# Reading a minibinder's interface with a Thermoprotei HEPN protein

Our target is a HEPN domain-containing protein from Thermoprotei, a group of archaea. Its site centres on a helical surface near the N-terminus, where nonpolar side chains lie among charged ones.

Here is the target: MSLEEYVLELASKDLDPQERARESIQVARDLLEQAREELEKGDVRQVAEKAWSAAALAVKAYAWWREGKRLVSHGDLWTYKRRMEAEIGEWVYNTWAIAHSIYTCFYEGWCSREDVEKALKEVEKLVDEVESRIKLQSSGRQYGENKLKP

And here is our starting binder, 72 residues forming two helices: SEMDEVKKELAKILTRIFEQRVKNILDDHKETGGSKESKEEAIEKIKETREYYARKFEDLSEEAQREVEAAQ

Here is the predicted structure of the unmutated complex.
């Protein structure tokens, strides 16, 4: 767990699910900005770590926003991203797989700058999409969500 | 230090949460027609909210400090 994720969890204890979603996606955005800075420095390891953390936070933010659900394990994340594939688009699978592969690459120490830069671009697309959906619903565009809730 | 980084990040997140709570208070004021009484109520709620997050920053900083020290 990154410093940013730790502090987010500490600060979020009394937030409602919509607030948790917004803060999670903002931390994901912060991590992506930091990853861009690390890429300019050539710190491939930091880029990979921050991009993976941002992808995980985007999925967690979507679960909070969509269902008020806390995702805890890596298994939870993998299972829940399938809903995101169905609701957003099949490209979410490819983005998730790329983000996860750079986690493995980072752990094993053979990541190239190109691999990590590609992963970063894909994760930015995912974070942009999740943030857009959260902001649209917060401005009162909830008719689809209201129809889905039992 | 590690705690300096924790406090910096904590302050950033708590400030964003506080700002959203203030925005919600101001939006509620607009929806009630914007009377003088509603304005004074909103100001008091904002003051209370600010005090709450100032205390929360202190309390969470102390909690994080204990966790950092326990991990050493």
């Amino acid at each position: 767990m990154s410093l940013e994720e730790y502090v987010l969890e500490l600060a979020s204890k009394d937030l409602d699910p919509q607030e948790r979603a917004r803060e999670s996606i903002q931390v994901a955005r912060d991590l992506l900005e930091q990853a861009r800075e690390e890429l300019e420095k050539g710190d491939v390891r930091q880029v990979a770590e921050k991009a993976w953390s941002a992808a995980a936070l985007a999925v967690k933010a979507y679960a909070w926003w969509r269902e008020g659900k806390r995702l805890v394990s890596h298994g939870d994340l993998w299972t829940y991203k399938r809903r995101m594939e169905a609701e957003i688009g099949e490209w979410v699978y490819n983005t998730w797989a790329i983000a996860h592969s750079i986690y493995t690459c980072f752990y094993e120490g053979w990541c190239s700058r190109e691999d990590v830069e590609k992963a970063l671009k894909e994760v930015e697309k995912l974070v942009d999409e999740v943030e857009s959906r959260i902001k649209l619903q917060s401005s009162g565009r909830q008719y689809g969500e209201n129809k889905l809730k039992p | 230090s590690e705690m300096d980084e924790v406090k910096k990040e904590l302050a950033k997140i708590l400030t964003r949460i506080f700002e959203q709570r203030v925005k919600n208070i101001l939006d509620d004021h607009k929806e009630t027609g914007g009377s003088k009484e509603s304005k004074e109520e909103a100001i008091e709620k904002i003051k209370e909210t600010r005090e709450y997050y100032a205390r929360k920053f202190e309390d969470l900083s102390e909690e994080a400090q204990r966790e950092v020290e326990a991990a050493q």

Every structure and every effect on binding we discuss is computed, with nothing measured in the lab. Each step edits the current lead, the best design so far.

## Step 1: E63K

We begin on binder helix 2, reversing the charge of E63, which rests against target L10 and forms a salt bridge with target K13. Predicted affinity is about the same, so we keep the starting design. The lysine still meets target L10 but now faces a like charge, suggesting that the bridge contributes little.

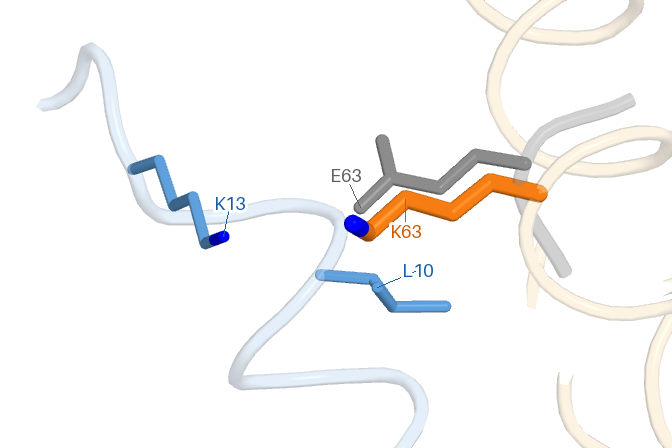
E63K beside target L10 and K13, with the old side chain in gray, the new one in orange and target residues in blue. Dashes in these pictures mark polar contacts in a single prediction; a bond that most other predictions lack is treated as absent in the text.

## Step 2: L10A and E67Q

On helix 1 we trim binder L10, which touches target V7. On helix 2 we neutralize E67, which lies against target Y6 and hydrogen-bonds to it. The pair is expected to hurt badly and is dropped. No reliable binding arrangement emerges. Lost nonpolar bulk could be responsible, but we cannot separate the edits.

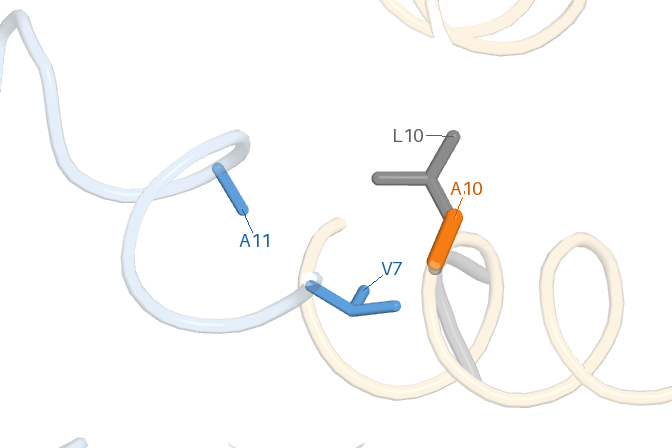
L10A near target V7 and A11, with the variant laid onto the earlier design's pose.

## Step 3: I17Y

Binder I17, on helix 1, nestles against target L15 and E23. What does tyrosine do here? Predicted affinity is far lower, and we keep isoleucine. The binder's placement becomes uncertain, perhaps because a large ring with a polar tip does not fit this space.

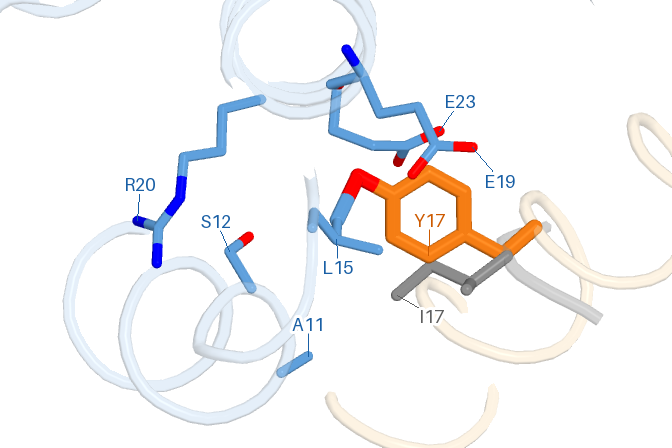
I17Y among target residues including L15, E19 and E23.

## Step 4: Q20E, R21S and Y52W

On helix 1, binder Q20 grazes target R22, and R21 pairs with target E19. On helix 2, Y52 hydrogen-bonds to target D14. Replacing all three is predicted to be severely damaging, so the current lead stands. With no dependable complex to inspect, we can only suspect the loss of arginine's charge or tyrosine's hydroxyl.

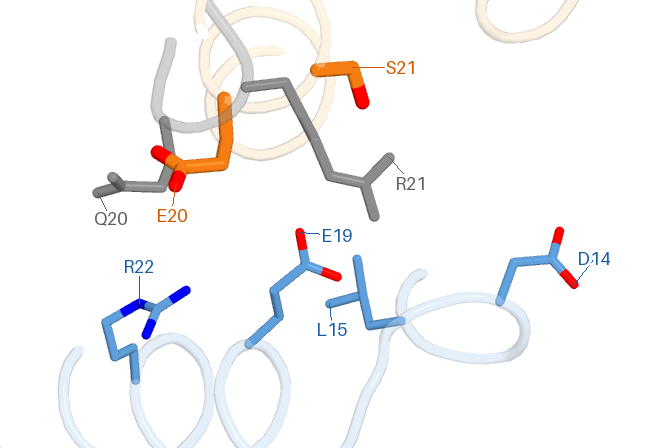
R21S and Q20E with target D14, L15, E19 and R22.

## Step 5: E67D

We return to binder E67, the partner of target Y6, and shorten it by one carbon. Predicted affinity is far higher, and this becomes the current lead. Aspartate keeps both the hydrogen bond and the packing, so the contacts do not explain the gain. Possibly a shorter side chain gives up less freedom on binding.

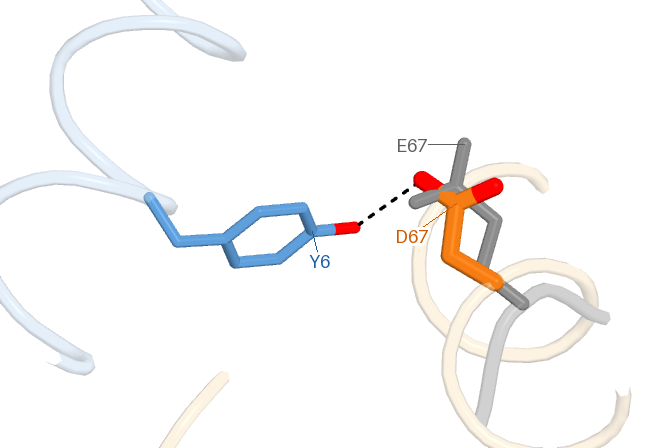
E67D next to target Y6.

## Step 6: R16Y and Y52F

Binder R16, on helix 1, forms salt bridges with target E23 and D30 and leans on target Q26. We make it tyrosine and also remove the hydroxyl of binder Y52, the partner of target D14. The predicted effect is strongly negative, and neither edit stays. The binder cannot be placed reliably. Both edits remove groups suited to acidic partners, so either could be to blame.

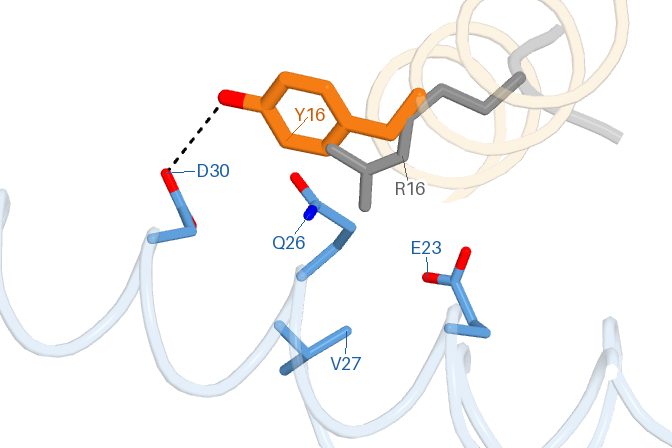
R16Y with target E23, Q26, V27 and D30.

## Step 7: L10F, R21S and E63D

Now we enlarge binder L10, beside target V7, and shorten both R21, paired with target E19, and E63, which meets target L10 and K13. Together these are expected to reduce affinity sharply, and we discard them. No trustworthy arrangement is predicted. Crowding by phenylalanine is plausible, as is the lost charge: R21S also appears in step 4, though never alone.

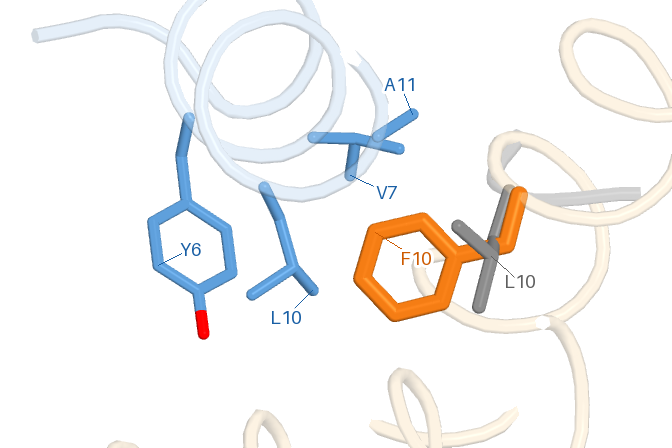
L10F near target Y6, V7, L10 and A11, with the variant overlaid on the earlier design's pose.

## Step 8: E9I

Binder E9, on helix 1, lies against target L3, E4 and V7, with its charge near target E4 and D30. Isoleucine here is expected to enhance affinity, and we carry it forward. It keeps the packing, while binder E5 now touches target L3 and nears target E4, and binder K12 settles against target D30. The likely benefit is less repulsion at position 9 and a better match to nonpolar neighbours.

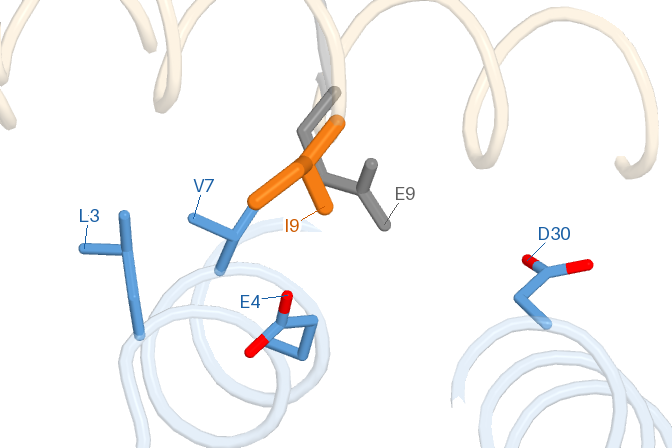
E9I with target L3, E4, V7 and D30.

## Step 9: Q20R and E63Q

We add a charge at binder Q20, which rests on target R22, and remove one from E63, beside target L10 and K13. The predicted effect is neutral, leaving the current lead in place. Arginine pairs with target E23 but lies against the positive R22, while glutamine loses the bridge and only brushes target Y6 and L10. These changes may cancel, or each may matter little.

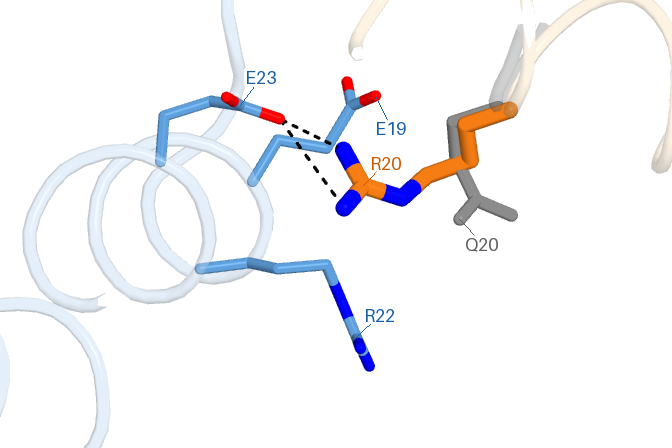
Q20R with target E19, R22 and E23.

## Step 10: K12S

On helix 1, binder K12 lies against target D30 in a salt bridge. With serine, predicted affinity is lower, so lysine stays. Serine makes no lasting contact with the target, presumably lacking both the reach and the charge.

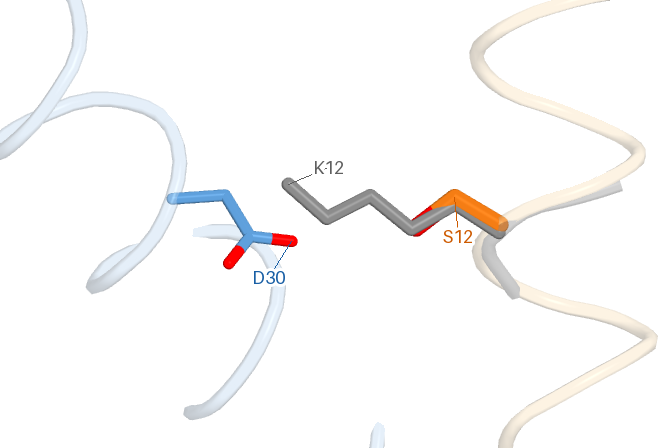
K12S opposite target D30.

## Step 11: V6I and R21K

Both edits are conservative and lie on helix 1, where binder V6 touches target L3 and V7, and R21 pairs with target E19. They are expected to help, and both join the current lead. Each position keeps its partners. Elsewhere, binder L14 meets target A11, binder K56 hydrogen-bonds to that alanine's backbone, and binder L60 leaves target L10. The binder may be seated better, though neither edit can claim the credit alone.

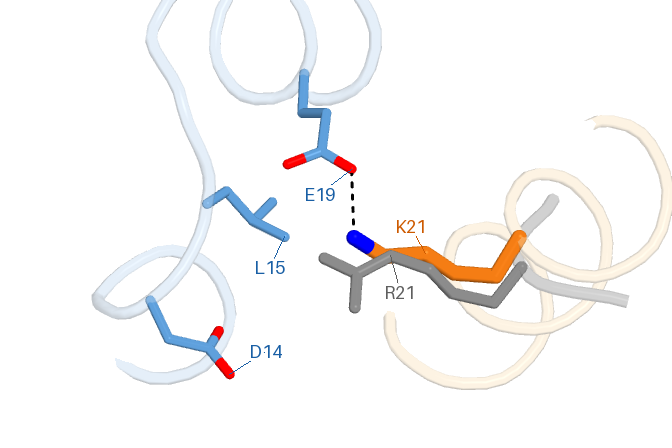
R21K with target D14, L15 and E19.

## Step 12: Q20F and K56E

Binder Q20 now touches and hydrogen-bonds to target R22. K56, on helix 2, bonds to the backbone of target A11 and pairs with target D14. Replacing both has a negative predicted effect, and we keep neither edit. Phenylalanine retains only the packing, while glutamate loses lysine's bonds and puts a like charge beside D14. That repulsion is a likely contributor, but it is not tested alone.

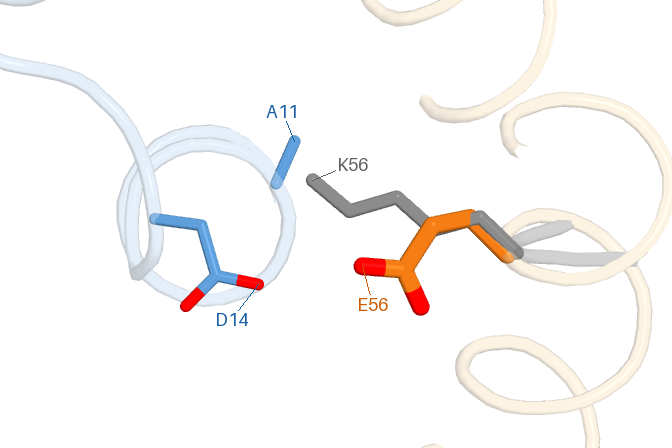
K56E with target A11 and D14.

## Step 13: I9N

Back at binder position 9, isoleucine covers target L3, E4 and V7. Asparagine is similar in size but polar. It is expected to reduce affinity, so isoleucine remains. Contact with target E4 disappears and binder E5 leaves target L3, although binder L60 regains target L10. Since asparagine is also uncharged, isoleucine's advantage probably owes something to its nonpolar surface.

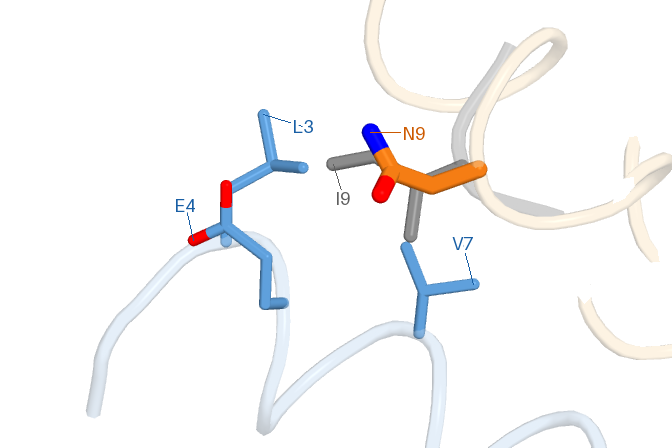
I9N with target L3, E4 and V7.

## Step 14: L60N

We try asparagine on helix 2 as well, where binder L60 only skims target L10 and A11. It is predicted to be tolerated, with no real gain, and the current lead stands. Asparagine rests on target L10 and binder K56 on target A11, while binder Q20 loses its packing with target R22. Position 60 seems not to depend on being nonpolar.

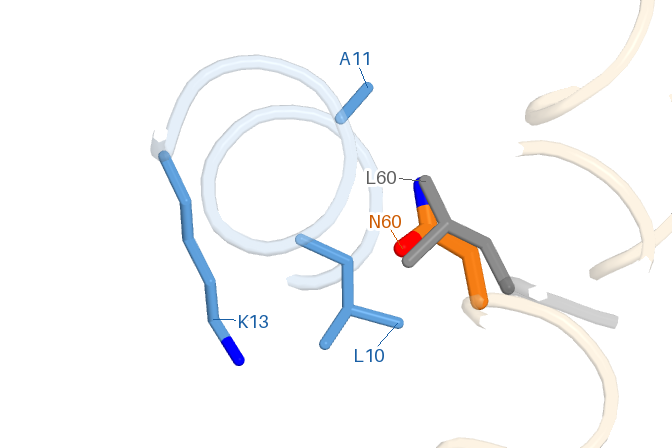
L60N with target L10, A11 and K13.

## Step 15: E2I, D28Y and E37L

Here we replace three acidic binder residues. On helix 1, E2 touches target L3. Neither D28, further along that helix, nor E37, in the loop, has a consistent target partner. The combination is predicted to be advantageous and becomes the current lead.

Binder I2 stays on target L3, and the target's C-terminal region now joins the interface. Binder Y28 meets target G144 and L148, and binder L37 also reaches L148. Binder K21 touches target P150, while target K147 rests against binder N24 and pairs with binder E31. This added surface may explain the gain, though we cannot divide it among the edits.

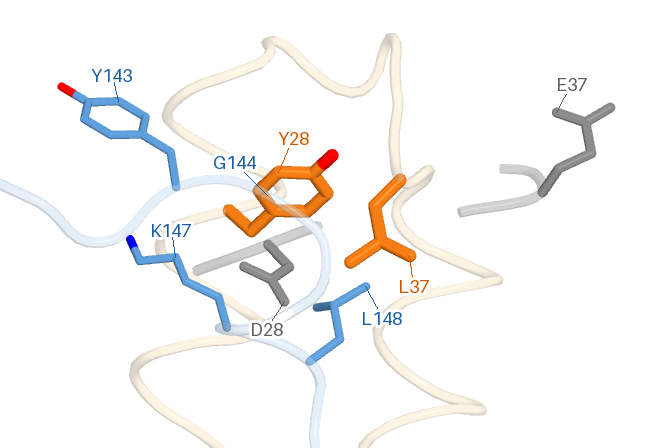
D28Y and E37L with target Y143, G144, K147 and L148.

## Step 16: L60S

In the current lead, binder L60 again lies against target L10. Serine leaves predicted affinity essentially unchanged, and we retain leucine. Serine hardly reaches the target. Binder L10, I13 and L14 close onto target A11, while binder K56 loses its backbone hydrogen bond there. As with asparagine, small adjustments appear to absorb the change.

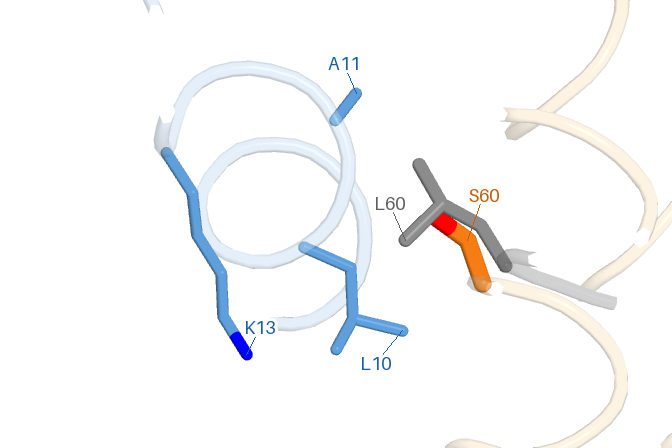
L60S with target L10, A11 and K13.

## The edits together: E2I, V6I, E9I, R21K, D28Y, E37L and E67D

Our best design overall comes from step 15, with predicted affinity far higher than at the start.

Its sequence is: SIMDEIKKILAKILTRIFEQKVKNILDYHKETGGSKLSKEEAIEKIKETREYYARKFEDLSEEAQRDVEAAQ

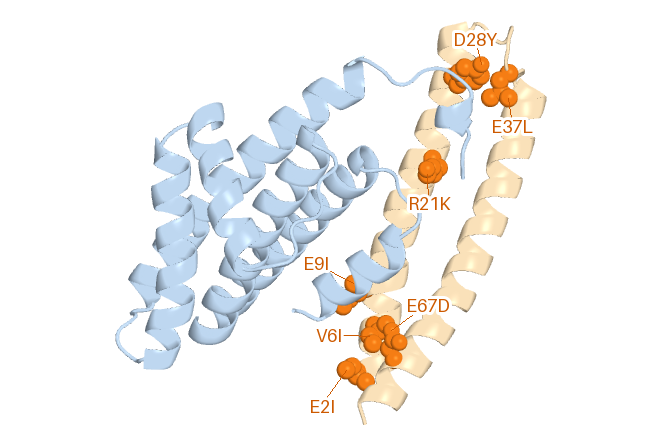
The final complex, with the target in pale blue, the binder in pale orange and side chains that differ from the start as orange spheres.

So what does this target want? The predictions favor an aliphatic face on binder helix 1, with I6, I9, L10, I13 and I17 covering target L3, V7, L8, L15 and V27. Around it, they favor long, positive side chains opposite the target's acids: binder K12 and R16 at target D30 and E23, binder K21 at target E19, and binder K56 at target D14, where binder Y52 adds a hydrogen bond. Of these positive residues, only K12 is tested alone.

The clearest single preference is for aspartate over glutamate at binder position 67, against target Y6. The predictions also favor isoleucine at 2, tyrosine at 28 and leucine at 37 as a group, the latter two reaching target L148. Binder positions 60 and 63 look permissive.

They argue against a polar or acidic side chain at binder position 9, serine at 12 and tyrosine at 17. More tentatively, because those edits come in combinations, they advise against resizing binder L10, replacing Y52, or removing the positive charges at 16, 21 and 56.